An exposed phenylalanine dominates this site. It sits in a Phe-Pro-Gly-Val-Pro loop of an HTH marR-type domain-containing protein from Myxococcota, beside helices that carry leucines and charged residues. The binder is a nanobody. Every structure here is computed, and so is every verdict of better or worse binding, which rests on interface scores from those predicted structures. Nothing was measured, so real binding remains unknown.

Target sequence: MSSRPDAAESLGPALAFLERLWALNHALEQLSGQMAKRLGVTAQQRLIIRCVGKFPGVPAGQLASLLHLDPGTISASLARLEAKGLIERKRDQKDQRRTWLGLTDAGRALDCSTPGTVECAVEALLAGTHVSDIEATARVLSSLRAHLEQQLEP
Starting nanobody: QVKLQESGGGLVQPGESLTLSCAVSVRGFLIETMGWYRQAPGKQREMVASITFQGDTKYLDSVKGRFTVSRDNTKNTVKLQMNSLKPEDTAIYYCNAVAISLSTKEDYWGQGTQVTVSS

Structure prediction before any mutation:
Amino acid sequence: MSSRPDAAESLGPALAFLERLWALNHALEQLSGQMAKRLGVTAQQRLIIRCVGKFPGVPAGQLASLLHLDPGTISASLARLEAKGLIERKRDQKDQRRTWLGLTDAGRALDCSTPGTVECAVEALLAGTHVSDIEATARVLSSLRAHLEQQLEP
Amino acid sequence: QVKLQESGGGLVQPGESLTLSCAVSVRGFLIETMGWYRQAPGKQREMVASITFQGDTKYLDSVKGRFTVSRDNTKNTVKLQMNSLKPEDTAIYYCNAVAISLSTKEDYWGQGTQVTVSS
Repeated sequence: MSSRPDAAESLGPALAFLERLWALNHALEQLSGQMAKRLGVTAQQRLIIRCVGKFPGVPAGQLASLLHLDPGTISASLARLEAKGLIERKRDQKDQRRTWLGLTDAGRALDCSTPGTVECAVEALLAGTHVSDIEATARVLSSLRAHLEQQLEP
Repeated sequence: QVKLQESGGGLVQPGESLTLSCAVSVRGFLIETMGWYRQAPGKQREMVASITFQGDTKYLDSVKGRFTVSRDNTKNTVKLQMNSLKPEDTAIYYCNAVAISLSTKEDYWGQGTQVTVSS
């Protein structure tokens, strides 16, 4: 057995699992950065565009909830997308106290299936993966989220 | 991850008004439709009023012109203004929310609040 530092413990199943999540997150970040260069939007920005396209008039607070983003993050992202001419804000005709979110023509052009995106990579994965594995993975990820949330204090 | 809390029920005389309110706590969902259902003793639960996040409303015919549903998308609150109340409106009123995540669409229900219109 080669000498290892005594303070270093074996990875164990928990740390090995976390390494996989970290590696996945890194790959997502790399592809998102490439998307920003090539397409003008990050993966998160594209997901926002897709949600605004699917739910015209969605309020920003509900969009934040849907995407698991805090209010500061969604506000900054919407401001950047507006500055890029991809979304627009209009005064809500039925409730003048808030703005209505919508896509511009340029934003609508990005609201479609596009090569070189995180979505495209996920589509390829799903096409080559047994349904039982997809379902098991979804259950494990949902359970992990619940365990993490249990650790949060009220 | 969607929780509903109702308030505003009570005992009133015919012709009086009540406002029901329901606060919806959400994490991970868009609340597409909110609304109110009611159930009188011995009867089936029926839809009273609904409203989408875009402001489109529907009403039970017997309450049109007397009841008004509204929602505040910032606070995720739905209200039912009930005017010209009649003994026939006596029921338990339930808040309902249709919540959409990226993968699911589900109904959520409140515990109910009693509205009694004395005869």

Numbering runs sequentially along each chain, not by an antibody scheme. In the starting model, the binder's Leu30 (CDR1), Phe53 (CDR2) and Ile100 (CDR3) all pack on the target's Phe55. Gly28, Phe29 and Ile31 in CDR1 add backbone hydrogen bonds to the target's Ser65 and Gln62. This is the first working design.

## Gly28Ser/Leu30Val/Asp56Glu

The Gly28Ser/Leu30Val/Asp56Glu mutant is predicted to bind the target far less tightly than the working design, which stays in place. Before the change, Gly28 hydrogen-bonds to Ser65 through its backbone, Leu30 packs on Phe55 and Gln62, and Asp56 in CDR2 has no steady contact. The mutant's model is too uncertain to show what replaces them. Valine's smaller side chain may fill less of the Phe55 surface, but the three replacements came together and none can be singled out.

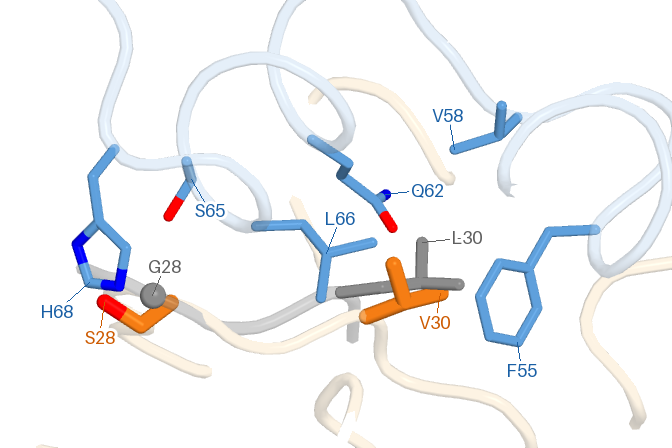
Close-up of Leu30Val and Gly28Ser near target residues Phe55, Gln62 and Ser65. Here and below, any dashes link polar atoms that lie close in one sampled model; the description keeps to bonds found in a majority of the models.

## Ile31Leu

Under Ile31Leu, the computed affinity of the binder hardly moves, and the working design is kept. Residue 31, in CDR1, reaches the target's Gln62 through a backbone hydrogen bond, and that bond survives. Nearby, Leu30 trades its contact with Gln62 for one with Val58. The likely reason for the flat result is that one aliphatic side chain replaces another of equal size where the backbone makes the contact.

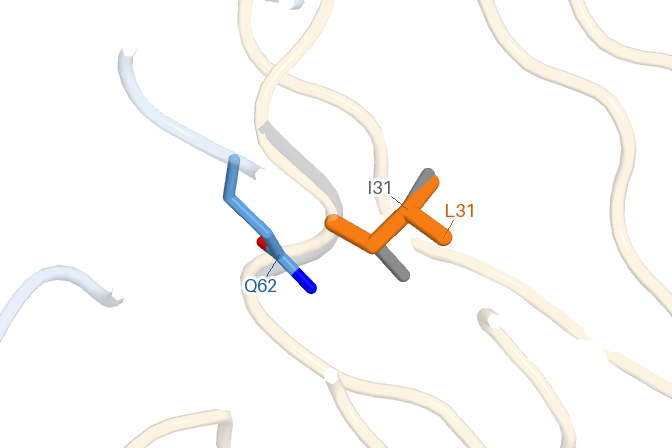
Close-up of Ile31Leu near target residue Gln62.

## Leu30Pro

What is modelled here is Leu30Pro alone, and it appears to impair binding severely; the working design stands. Leu30 lays an aliphatic side chain on the target's Phe55 and Gln62. With proline, the predicted complex is no longer reliable enough to read contacts from. Proline's rigid ring restricts the backbone and lacks leucine's flexible reach, which probably suits this CDR1 position poorly.

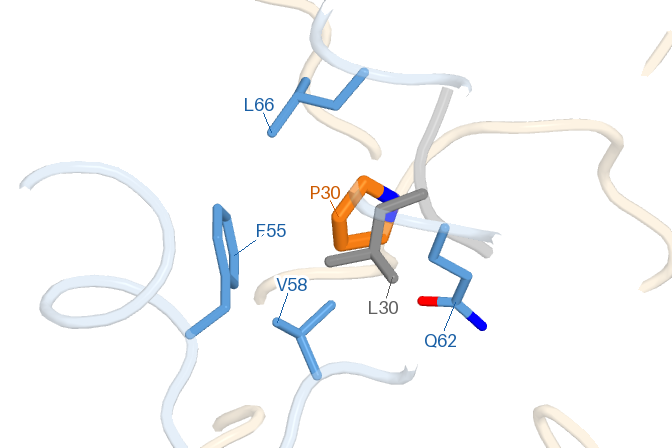
Close-up of Leu30Pro near target residues Phe55, Val58, Gln62 and Leu66.

## Arg27Tyr

The Arg27Tyr mutant is predicted to bind the target about as well as the working design, which is not replaced. Arg27, at the start of CDR1, only grazes the target's Ser65 and Glu149. Tyrosine is equally peripheral, brushing Ser65, His68 and Arg145. A side chain with so little contact probably has little to lose, even when its positive charge goes.

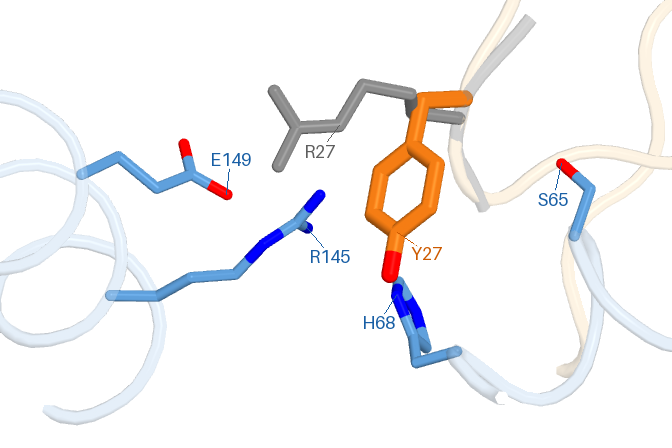
Close-up of Arg27Tyr near target residues Ser65, His68, Arg145 and Glu149.

## Ile31Leu/Asp56Asn/Ile100Glu

Modelling suggests that, upon Ile31Leu/Asp56Asn/Ile100Glu, the binder loses a great deal of affinity, so the working design remains. Ile31 offers its backbone to Gln62, Asp56 touches nothing steadily, and Ile100 in CDR3 packs on the target's Phe55. No trustworthy arrangement emerges for the mutant. Ile31Leu was neutral alone, so suspicion falls on the other two, perhaps on the charged glutamate facing an aromatic ring, though this mutant cannot separate them.

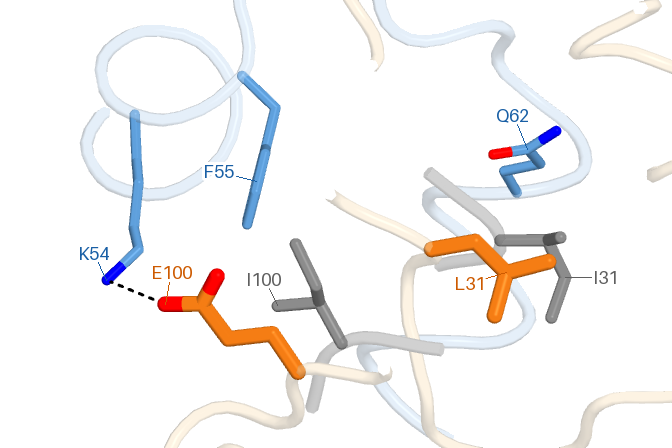
Close-up of Ile100Glu and Ile31Leu near target residues Lys54, Phe55 and Gln62.

## Arg27His/Phe29Gln/Leu30Ile

The Arg27His/Phe29Gln/Leu30Ile mutant is predicted to bind less tightly than the working design, which carries on. His27 still grazes Ser65 but leaves Glu149. Gln29 keeps the backbone hydrogen bond to Ser65 that Phe29 made. Ile30 even adds Val58 and Leu66 to the earlier contacts with Phe55 and Gln62. These contacts do not explain the loss, and the three replacements cannot be disentangled.

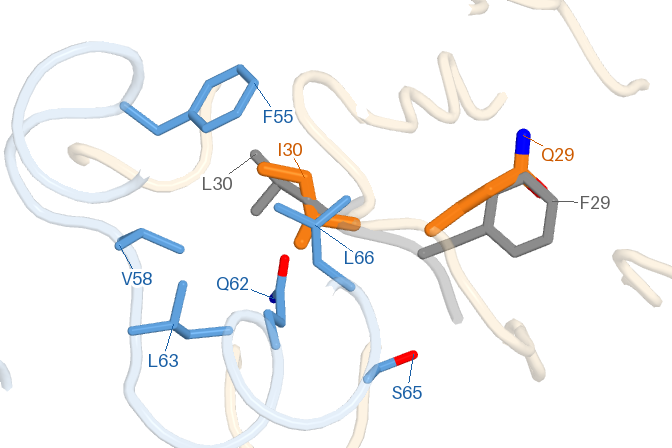
Close-up of Leu30Ile and Phe29Gln near target residues Phe55, Val58, Ser65 and Leu66.

## Gly55Glu

Under Gly55Glu, the binder's predicted affinity stays about where it was, and the working design is unchanged. Gly55, in CDR2, has no steady partner. Glutamate forms a salt bridge with the target's Arg98 and packs against it, while Leu30 gains Val58. The charges are complementary, yet the new contact brings no clear predicted benefit; perhaps a salt bridge at this edge adds little by itself.

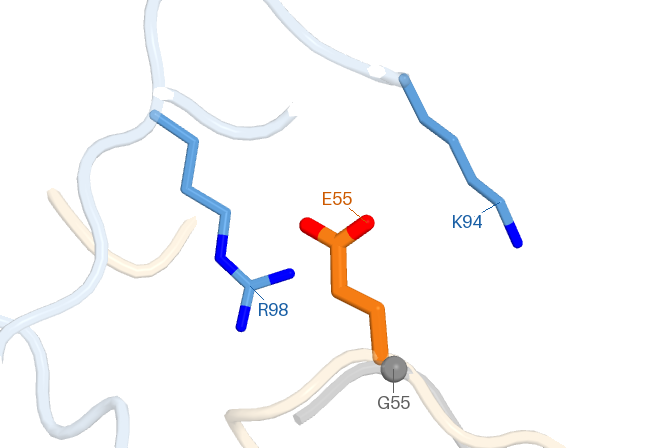
Close-up of Gly55Glu near target residues Lys94 and Arg98.

## Gly55Asp

What is modelled next is Gly55Asp, and it appears to enhance binding, so this mutant becomes the working design. Aspartate, like glutamate, replaces an idle glycine with a salt bridge to the target's Arg98. Leu30 again gains Val58, this time giving up Gln62. Opposite charges plausibly help, but the contacts do not say why the shorter acid fares better than the longer one.

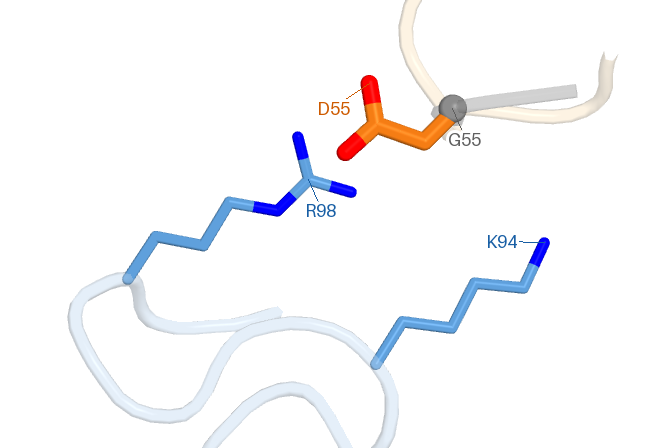
Close-up of Gly55Asp near target residues Lys94 and Arg98.

## Gly28Ala/Leu30Arg/Phe53Tyr

The Gly28Ala/Leu30Arg/Phe53Tyr mutant is predicted to bind the target far worse, and the Asp55 design is retained. There, Gly28 makes backbone hydrogen bonds to Ser65, Leu30 packs on Phe55, Val58 and Leu66, and Phe53 covers Phe55, Gly57, Val58 and Pro59. None of this can be traced in the mutant's unreliable model. A charged arginine is probably a poor match for Leu30's greasy surroundings, but the blame may be shared.

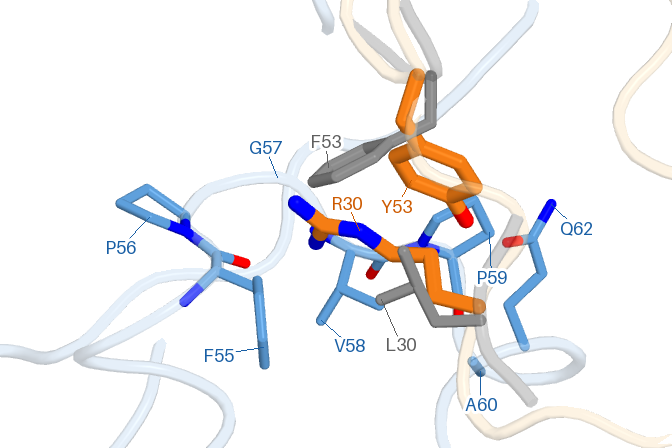
Close-up of Phe53Tyr and Leu30Arg, laid onto the earlier design's pose, near target residues Phe55, Val58, Pro59 and Gln62.

## Leu30Gly

Modelling suggests that, upon Leu30Gly, the binder loses much of its affinity, and the working design holds. Leu30's packing on Phe55, Val58 and Leu66 shrinks to a faint touch on Gln62 and Leu66. Gly28's hydrogen bonds to Ser65 and Leu102's packing on Leu66 vanish too. As this is a single replacement, the loss belongs to position 30: glycine has no side chain to cover the target's hydrophobic patch, which likely loosens its neighbors.

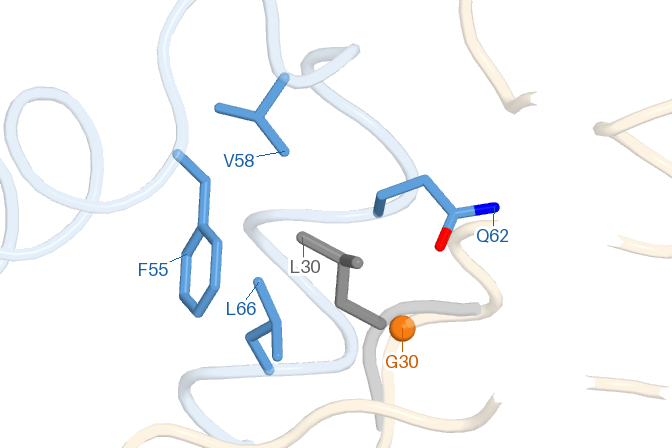
Close-up of Leu30Gly near target residues Phe55, Val58, Gln62 and Leu66.

## Phe29Ile/Ile100Val/Ser101Lys

The Phe29Ile/Ile100Val/Ser101Lys mutant is predicted to bind far less tightly than the working design, which stays. Phe29 hydrogen-bonds to Ser65 through its backbone, Ile100 packs on Phe55, and Ser101 in CDR3 merely brushes Leu66. The mutant's interface cannot be modelled with confidence. Valine offers Phe55 less surface than isoleucine, and lysine brings charge beside a leucine; either may contribute, but neither is isolated.

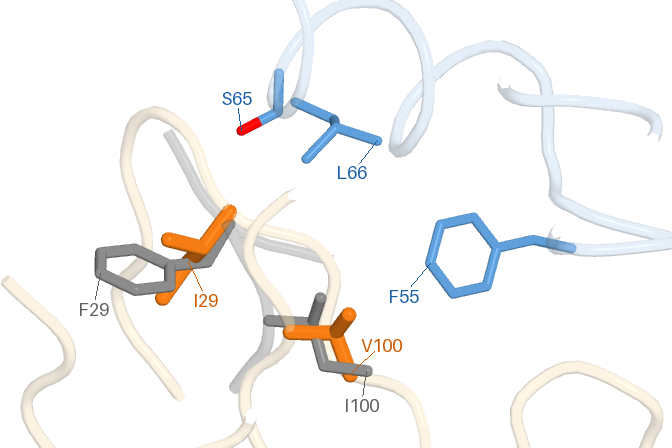
Close-up of Phe29Ile and Ile100Val near target residues Phe55, Ser65 and Leu66.

## Phe29Tyr

Under Phe29Tyr, the predicted affinity of the binder does not move appreciably, and the working design is kept. The backbone hydrogen bond from residue 29 to Ser65 persists. Tyrosine preserves the aromatic ring and adds only a hydroxyl, which gains no listed contact; that similarity probably accounts for the result.

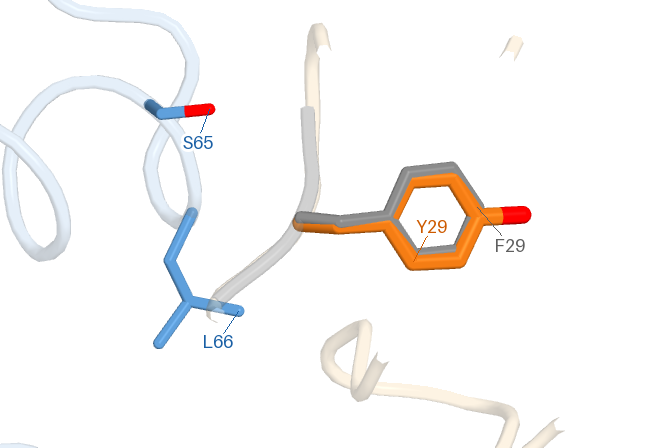
Close-up of Phe29Tyr near target residues Ser65 and Leu66.

## Ile100Trp

What is modelled now is Ile100Trp, and it appears to improve binding; this mutant becomes the working design. Ile100 packs on Phe55 alone, whereas Trp100 covers both Phe55 and Lys54. Leu102 also gains Leu67, although Arg27 now lies near the like-charged Arg145. The larger aromatic surface is the likely advantage beside an exposed phenylalanine.

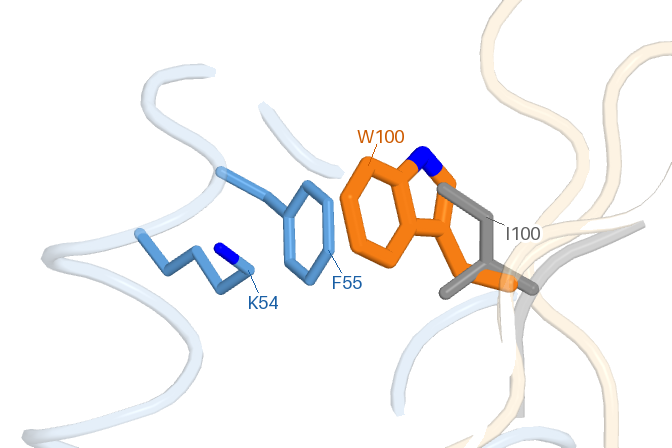
Close-up of Ile100Trp near target residues Lys54 and Phe55.

## Gly28Arg/Leu30Ile/Asp55Glu

The Gly28Arg/Leu30Ile/Asp55Glu mutant is predicted to bind the target better, and it takes over as the working design. Arg28 keeps a backbone hydrogen bond to Ser65, packs on and hydrogen-bonds to His68, and forms a salt bridge with Glu149, despite lying near Arg145. Ile30 retains Phe55, Val58 and Leu66. Glu55 has no steady contact, whereas Asp55 sat near the like-charged Asp95. Elsewhere, Glu32 gains a salt bridge with Lys54, while Arg27 loses its own with Glu149. Arg28's new contacts probably help, but the gain belongs to the combination.

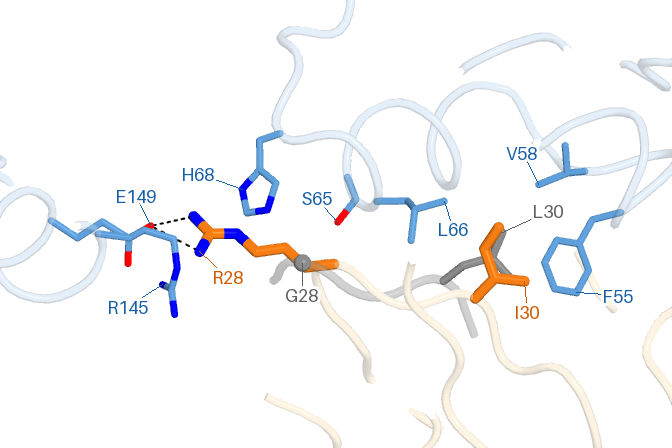
Close-up of Gly28Arg and Leu30Ile near target residues Phe55, Val58, His68 and Glu149.

## Trp100Glu

Modelling suggests that, upon Trp100Glu, the binder loses affinity heavily, so the working design stands. Trp100 packs on Lys54, Phe55 and Leu66. Glutamate keeps the first two and adds a salt bridge with Lys54, but leaves Leu66; Glu32's salt bridge and Gln54's hydrogen bond to Lys54 disappear. One new charge pair apparently does not repay the lost aromatic surface.

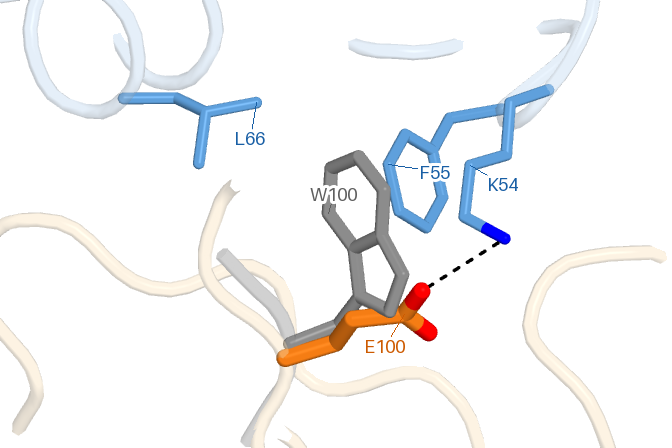
Close-up of Trp100Glu near target residues Lys54, Phe55 and Leu66.

## The final design and what the site wants

The best design overall is the Gly28Arg/Leu30Ile/Asp55Glu mutant, which also carries Ile100Trp. It is predicted to bind far better than the start, through an interface modelled with moderate confidence.

Final nanobody: QVKLQESGGGLVQPGESLTLSCAVSVRRFIIETMGWYRQAPGKQREMVASITFQEDTKYLDSVKGRFTVSRDNTKNTVKLQMNSLKPEDTAIYYCNAVAWSLSTKEDYWGQGTQVTVSS

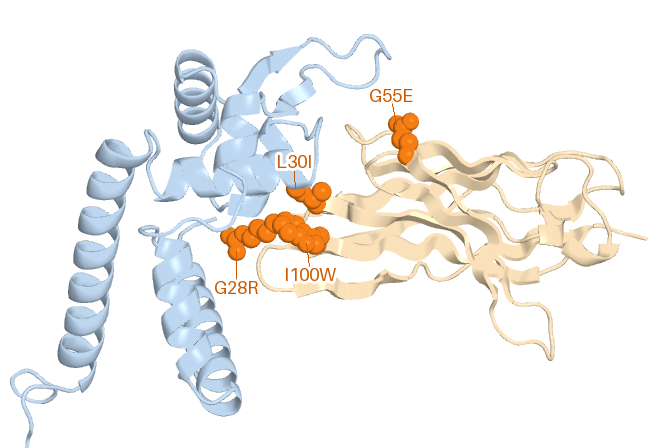
The whole final complex, with the target pale blue, the binder pale orange and the side chains that differ from the start as orange spheres.

The predictions favor a hydrophobic core around the target's Phe55. Position 100 wants a broad aromatic: tryptophan improves on isoleucine by itself, and glutamate in its place is costly despite a salt bridge. Position 30 wants a branched aliphatic side chain such as leucine or isoleucine; glycine and proline each fail alone, while valine and arginine appear only in failing combinations. Phe53 packs on the same loop and is best kept, since its one replacement, tyrosine, came in a failing group.

Around that core, charge should match its surroundings. Arginine at 28 can reach Glu149 and His68, though its benefit is not isolated, and Glu32 can pair with Lys54. At 55, aspartate helps on its own and glutamate does not clearly do so, so a salt bridge to Arg98 is no guarantee. Positions 27, 29 and 31 tolerate the conservative or peripheral single replacements tried: tyrosine, tyrosine and leucine. What to avoid, above all, is giving up hydrophobic cover on Phe55 for a lone charge, or for no side chain at all.